# Side-chain changes in a minibinder against the acyltransferase YncA

The target is the L-amino acid N-acyltransferase YncA from Bacteroidota, or possibly one domain of it.

Target sequence: MSEIINSEIINASAADIVTIQDIAEKTWWPTYSPILTDVQIRYMLDAIYSTETLLNVIQGGSQHFILIKDEAGVQGFASYGPRPDERNVYKLHKIYVLPDNHGKGYGAQLVAEVKRRLKMQGIHTLDLNVNRHNKAREFYEKMGFTVIQEEDVPIGPYWMNDYVMRLTF

Starting binder, 66 residues: MLTEKEIKILSIQKKIFNKILKFLFKKKEKLLEKGDFGKAKKVQEKIEKIAPKYFKVYDKLFPGDR

This is the structural model for those sequences.
């Protein structure tokens, strides 16, 4: 008889695209509404999380997706992949946890699993982009990421005004 | 799939565009601080011409980022 079900992290595949899209939809609005316009959020979700785009990055192998799940189902995801422009550096492309799970450590568990997998490959450097006004910067700082540069990324007619943060482990 | 040659070229292009855009954003900021909105608009027009070229390079290197 199960009394408490712990979280587990599993590989994702193309079969999980709808779940990933649903989590992105539910997490992007609270994350970015204080920072970006509704029009920009809608545009970016449609572009980045379209079935075609997700299929390309999953099947093309440029991003590896993982899911965190508990008794209530899939509660979050992350994706990571090699930086093509810098040897022996990987990038955390995506990390999103459904808001109801805030405080359960699922974000930290996803980062820890990515670090574990990269360490097994002999990789010791993980980068990410975070909008300069995103509160998640504090989470990444607690995980040991530090700002290494600023980057203004154009996405269609819109901009993401980011920090590039780096973790060495 | 990108080849090693294509990655090298795209990486160089990204670095160049990033430098140009950092310079243009800094220039625009200074002009706005001085109240020179006419020249700031001209700089913004240059940024808008370069931005889709930079995005094309960025997206090839980092498809579906975020």
């Amino acid at each position: 008889m199960s009394e408490i079900i712990n979280s587990e992290i599993i590989n994702a595949s193309a079969a999980d695209i709808v779940t990933i899209q649903d989590i992105a939809e539910k997490t992007w609005w609270p994350t970015y509404s204080p920072i970006l316009t509704d029009v920009q959020i809608r545009y970016m979700l449609d572009a980045i999380y379209s079935t075609e785009t997700l299929l390309n990055v999953i099947q093309g192998g440029s991003q590896h997706f993982i899911l965190i799940k508990d008794e209530a189902g899939v509660q979050g995801f992350a994706s990571y992949g090699p930086r093509p422009d810098e040897r022996n550096v990987y990038k955390l492309h995506k990390i999103y946890v459904l808001p109801d799970n805030h405080g359960k450590g699922y974000g930290a568990q996803l980062v820890a699993e990515v670090k574990r997998r990269l360490k097994m490959q002999g990789i010791h450097t993980l980068d990410l982009n975070v909008n300069r006004h995103n509160k998640a910067r504090e989470f990444y700082e607690k995980m040991g990421f530090t700002v290494i540069q600023e980057e203004d990324v154009p996405i269609g007619p819109y901009w993401m005004n980011d920090y590039v943060m780096r973790l060495t482990f | 799939m990108l080849t090693e040659k294509e990655i090298k070229i795209l990486s160089i292009q990204k670095k160049i565009f990033n430098k140009i855009l950092k310079f243009l954003f800094k220039k625009k900021e200074k002009l706005l601080e001085k109240g020179d909105f006419g020249k700031a608009k001209k700089v913004q027009e240059k940024i808008e011409k370069i931005a889709p070229k930079y995005f094309k390079v960025y997206d090839k290197l980092f498809p579906g980022d975020r």

The site includes the target's largely β-strand segment from Gln149 to Asp162, where acidic side chains lie among nonpolar ones. It extends to strand residues Lys91, His93 and Tyr96, the loop bearing Arg83 and Pro84, and helical residues such as Trp28 and Tyr49. The binder meets this surface with two helices and a C-terminal loop.

The structures and binding effects described here are all computed, and none has been measured. Each mutant is built on and compared with the baseline, the best design up to that point.

## 1. F55T

F55T, in helix 2, is predicted to be neutral, leaving the baseline unchanged. Binder Phe55 rests against target Pro154 and Ile155, whereas threonine hydrogen-bonds to the Pro154 backbone. The polar contact may compensate for the lost packing.

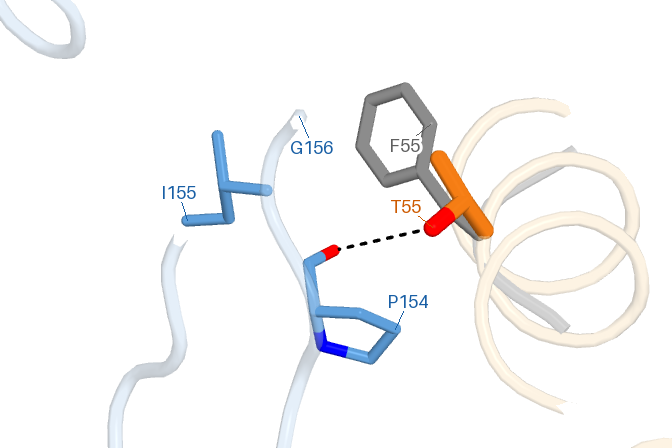
F55T, with the old side chain in gray, the new one in orange, and target Pro154, Ile155 and Gly156 in blue. Dashes in these pictures mark polar contacts in a single prediction; the text goes by what most predictions agree on, which may be fewer bonds.

## 2. F55N/F62Q

F55N/F62Q gives a large predicted loss and is discarded. Binder Asn55 keeps only target Pro154 as a partner. In the binder's loop, Phe62 lies against target Arg83, Pro84 and Lys91, while glutamine meets His93 instead. New polar links to target Asp85 and Glu151 do not make up the difference. Since position 55 accepts threonine, losing the Phe62 ring is the likelier cause, although that change is not tested alone.

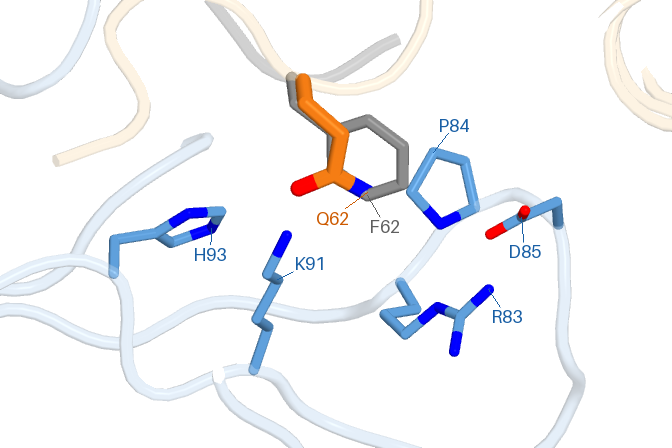
F62Q among target Arg83, Pro84, Lys91 and His93.

## 3. K22L/R66H

K22L/R66H is expected to enhance affinity, and both changes enter the baseline. In helix 1, leucine packs against target Glu150, which lysine only grazes. At the binder's C terminus, histidine replaces a salt bridge to target Asp162 with a hydrogen bond, keeps the backbone hydrogen bonds, and adds Val153 to the packing on Trp28 and Met160. Either gain in packing could be responsible.

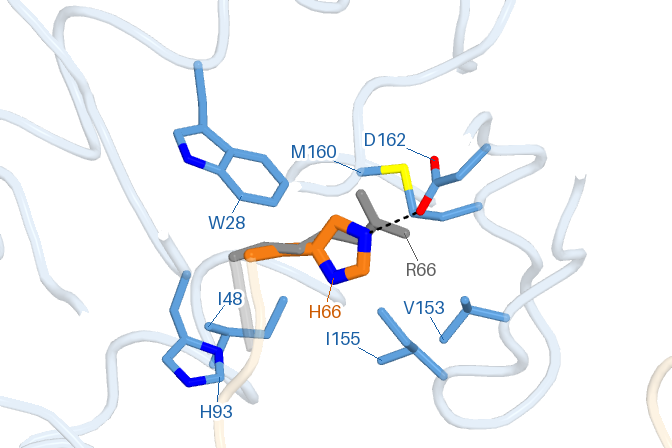
R66H with target Trp28, His93, Val153, Met160 and Asp162.

## 4. A51F

The calculation disfavors A51F, and it is not kept. In helix 2, alanine contacts target Trp159, and phenylalanine also reaches Pro154, Pro157 and Tyr158. Nearby binder residues gain contacts too, so the contacts alone do not explain the loss. The ring may be too bulky for the helix to sit comfortably.

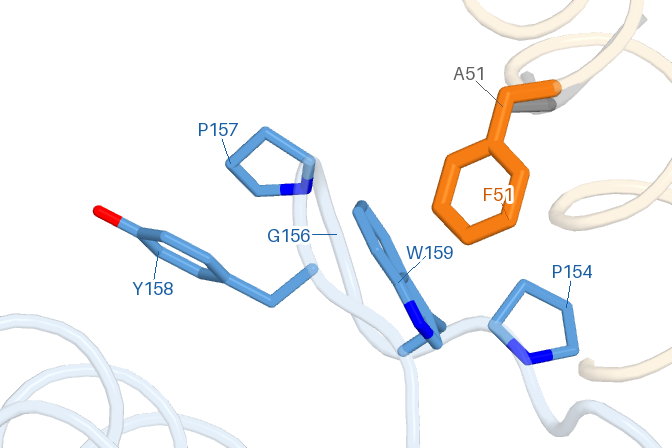
A51F beside target Pro154, Pro157, Tyr158 and Trp159.

## 5. Y58F

Y58F is predicted to be severely damaging and is set aside. In helix 2, Tyr58 hydrogen-bonds to target Lys91 and leans on Val153. The mutant cannot be placed on the target with confidence, so its contacts are uncertain. As only a hydroxyl is removed, the bond to Lys91 probably helps position the binder.

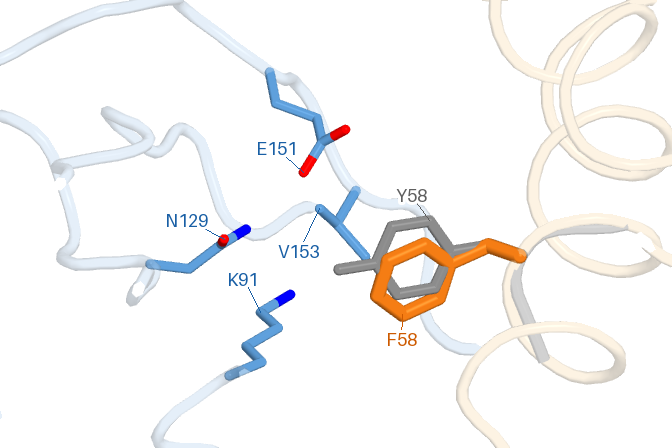
Y58F laid onto the baseline pose, with target Lys91, Asn129, Glu151 and Val153.

## 6. A51G

A51G is predicted to be beneficial and joins the baseline. Without the methyl group that meets target Trp159, the residue only brushes Pro154 and Trp159. Glycine thus ranks above alanine, and alanine above phenylalanine, suggesting that clearance here outweighs the usual cost of glycine in a helix.

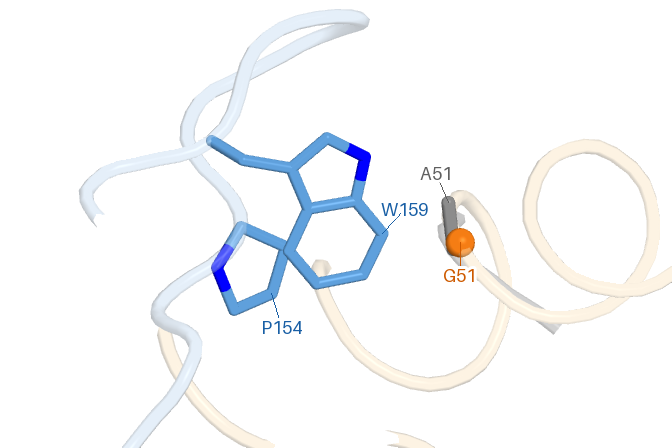
A51G next to target Pro154 and Trp159.

## 7. L22G/I47L

L22G/I47L is predicted to be tolerated, but is not adopted. Binder Gly22 gives up the packing on target Glu150 and scarcely reaches Asp152. In helix 2, Leu47 preserves contact with target Trp159, while binder Tyr54 loses it. Unless the changes offset each other, the Leu22 side chain contributes little.

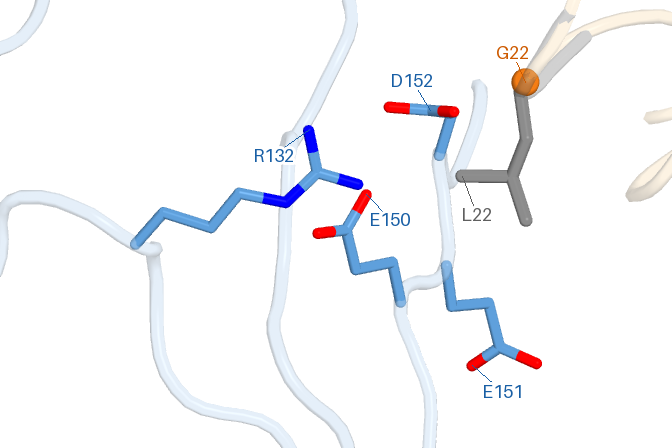
L22G near target Arg132, Glu150, Glu151 and Asp152.

## 8. L21V

L21V, in helix 1, brings a predicted gain and is carried forward. Valine retains leucine's contact with target Trp159 and adds Asp152, whose backbone now hydrogen-bonds to binder Tyr54. The shorter side chain may let both helices settle more closely against the strands.

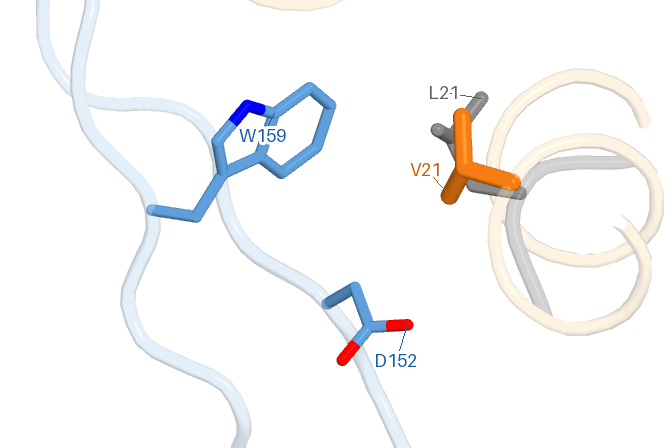
L21V with target Asp152 and Trp159.

## 9. I50T

No clear change in affinity is expected from I50T, and the baseline stands. Neither side chain at this helix 2 position makes a lasting contact with the target, which probably explains the tolerance. Binder His66 loses its contact with target Ile155 at no evident cost.

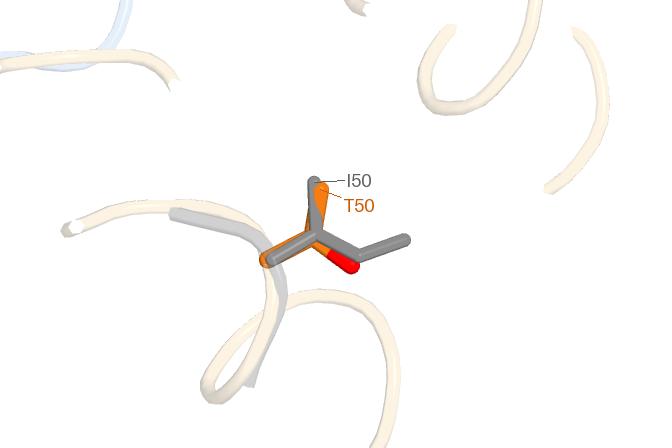
I50T, with no target residue near enough to be drawn.

## 10. N18D/D59K

N18D/D59K is predicted to be neutral and is not retained. In helix 1, Asn18 hydrogen-bonds to the backbone of target Glu150 and Asp152. Aspartate, lacking the amide donor, bonds to target Gln149 instead and places a like charge near Glu151. Binder Leu22 loses its Glu150 contact and binder Tyr54 its hydrogen bond, while position 59 has no steady partner before or after. The contacts do not explain why so much is tolerated.

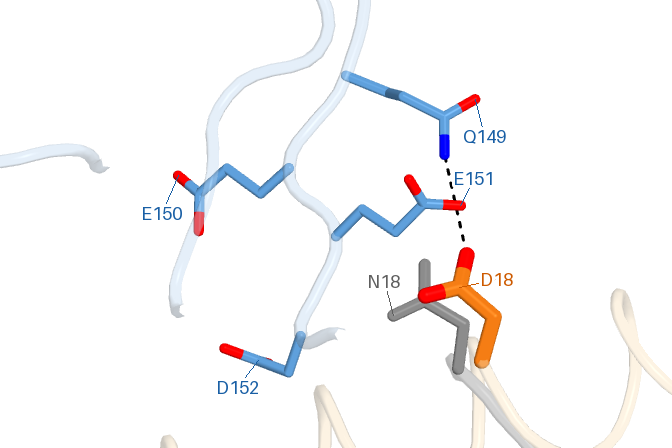
N18D alongside target Gln149, Glu150, Glu151 and Asp152.

## 11. F55Y

The calculation neither favors nor disfavors F55Y, so the binder keeps Phe55. Both rings cover target Pro154, Ile155 and Gly156, and the added hydroxyl finds no new partner.

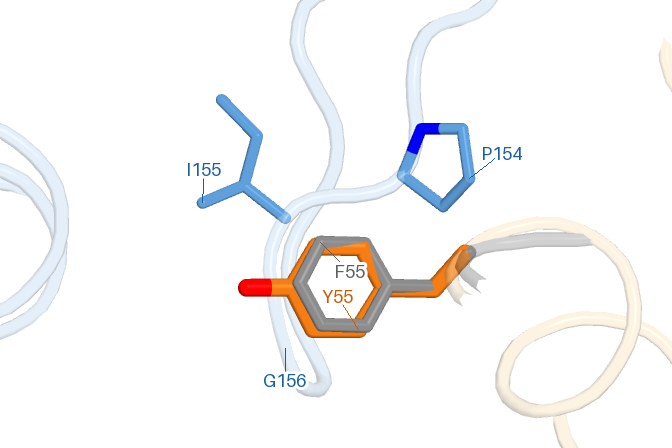
F55Y against target Pro154, Ile155 and Gly156.

## 12. K14Q

K14Q is expected to reduce affinity sharply and is rejected. In helix 1, Lys14 forms a salt bridge with target Glu151, despite lying near the positive Arg83. With glutamine, the binder adopts a different pose in which this residue merely skims target Thr53. The charge pair appears to help set the binder's orientation.

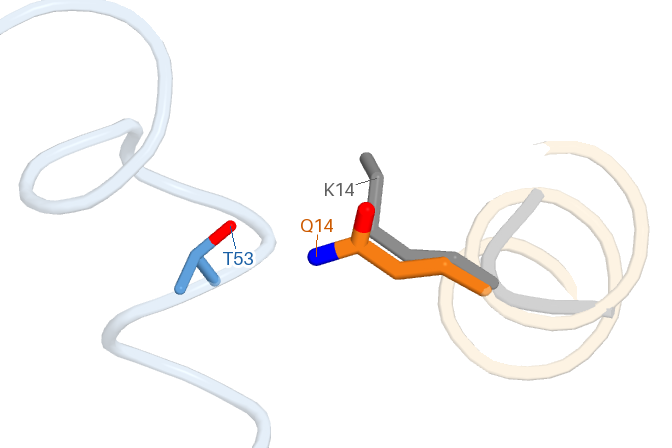
K14Q near target Thr53, with the baseline binder laid onto the mutant's pose.

## 13. V21L/F55M

V21L/F55M is predicted to be deleterious, so the baseline holds. Binder Met55 keeps all of phenylalanine's partners, but Leu21 loses target Asp152. The hydrogen bond from binder Tyr54 also disappears, as does the contact of binder His66 with target Ile155. Because V21L reverses mutant 8, it is the likelier cause, though methionine may contribute.

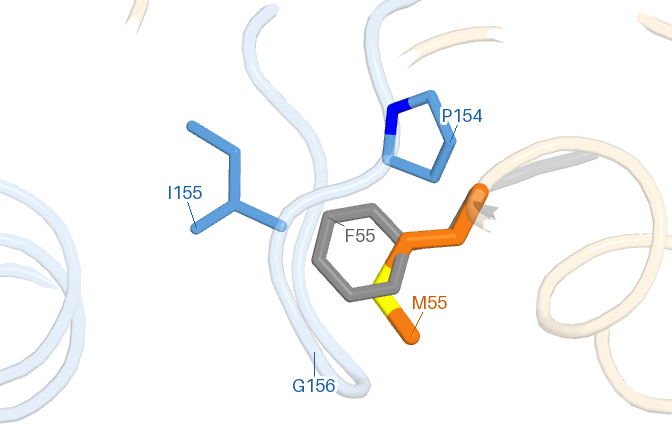
F55M beside target Pro154, Ile155 and Gly156.

## 14. F25L/D65A

A large predicted loss follows F25L/D65A, and neither change is kept. In helix 1, Leu25 still meets target Asp152 but, unlike phenylalanine, misses Trp159. In the binder's loop, Ala65 forfeits a salt bridge to target Lys91 and a hydrogen bond to His93. Binder Tyr58 also switches its hydrogen bond from Lys91 to target Glu151. Disruption around Lys91 would fit mutant 5, but cannot be separated from the lost aromatic packing.

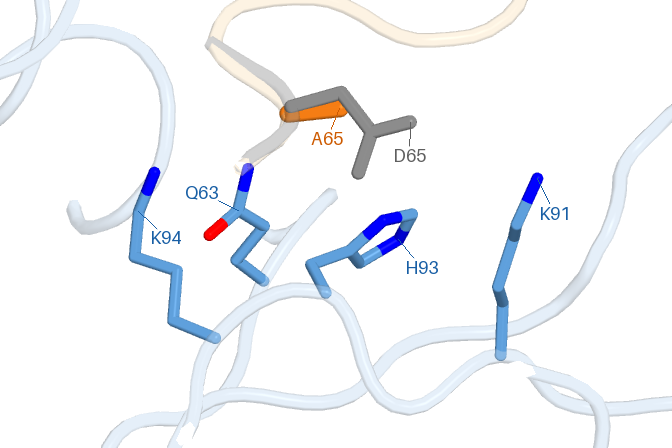
D65A with target Gln63, Lys91, His93 and Lys94.

## 15. H66F

H66F is predicted to be tolerated, and histidine stays in the baseline. Phenylalanine keeps the packing on target Trp28, Val153, Ile155 and Met160, along with the backbone hydrogen bonds. It lies against target Asp162 without bonding to it, suggesting that a ring's fit matters more here than its polarity.

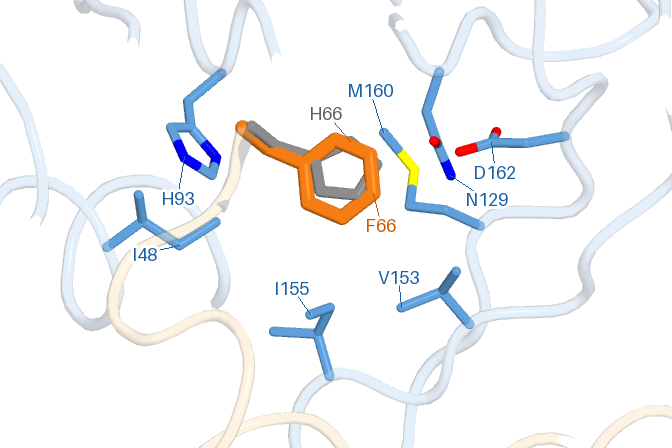
H66F among target His93, Val153, Ile155, Met160 and Asp162.

## 16. K26R

K26R, in helix 1, yields no clear predicted gain or loss and is not taken up. Arginine forms a salt bridge with target Glu150, which lysine hardly reaches, while binder His66 loses target Ile155. The cost of desolvating the charges may cancel the value of pairing them.

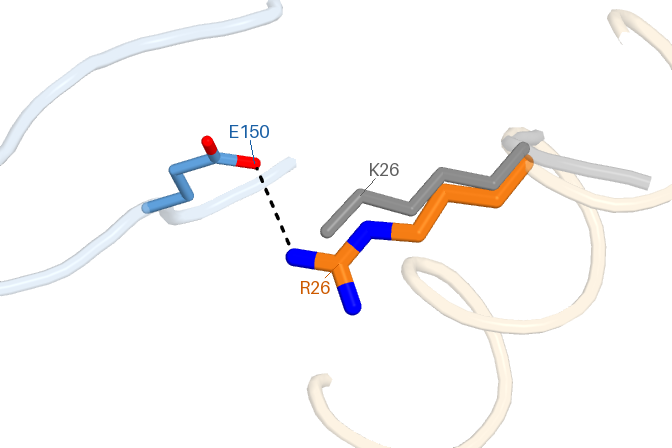
K26R and target Glu150.

## 17. I47V

I47V is predicted to be neutral, and the baseline is unchanged. Valine contacts target Trp159 just as isoleucine and leucine do, so the exact shape of this aliphatic side chain seems unimportant.

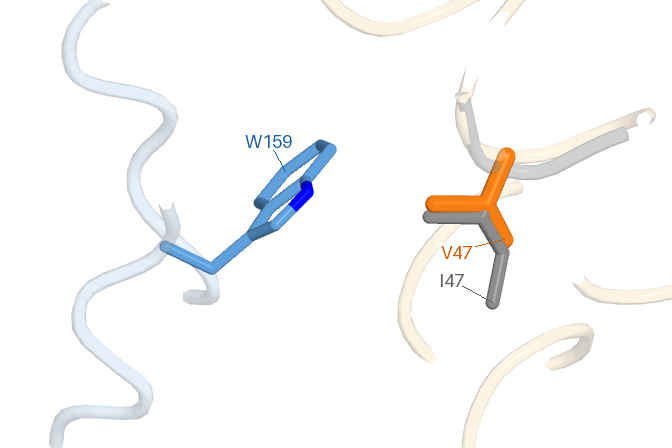
I47V next to target Trp159.

## What the target wants from a binder

The best design carries L21V/K22L/A51G/R66H. The calculation strongly favors it over the starting binder and models its interface with confidence.

Final sequence: MLTEKEIKILSIQKKIFNKIVLFLFKKKEKLLEKGDFGKAKKVQEKIEKIGPKYFKVYDKLFPGDH

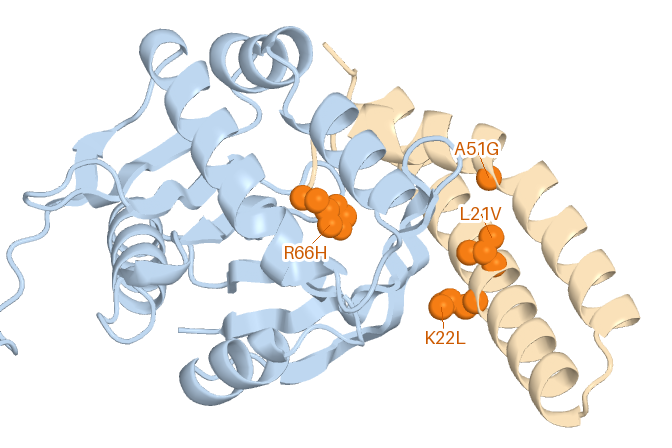
The final complex, with the target in pale blue, the binder in pale orange, and side chains that differ from the start as orange spheres.

The predictions favor a few specific polar anchors on the binder: a positive Lys14 opposite target Glu151, and the hydroxyl of Tyr58 on target Lys91. They also support keeping the binder's acidic Asp65 at target Lys91 and His93, its aromatic Phe62 on target Arg83 and Pro84, and its Phe25 on target Trp159, although that evidence comes from paired changes.

Near target Trp159, the predictions favor small binder residues, with glycine at 51 and valine at 21. At position 66, a histidine or phenylalanine ring suits the surface formed by target Trp28, Val153 and Met160. Positions 47, 50 and 55 allow some variety, as 22 appears to.

The changes to avoid are adding bulk at 51, neutralizing 14 and removing the hydroxyl at 58. Extra contacts, even a new salt bridge, do not by themselves ensure a predicted gain.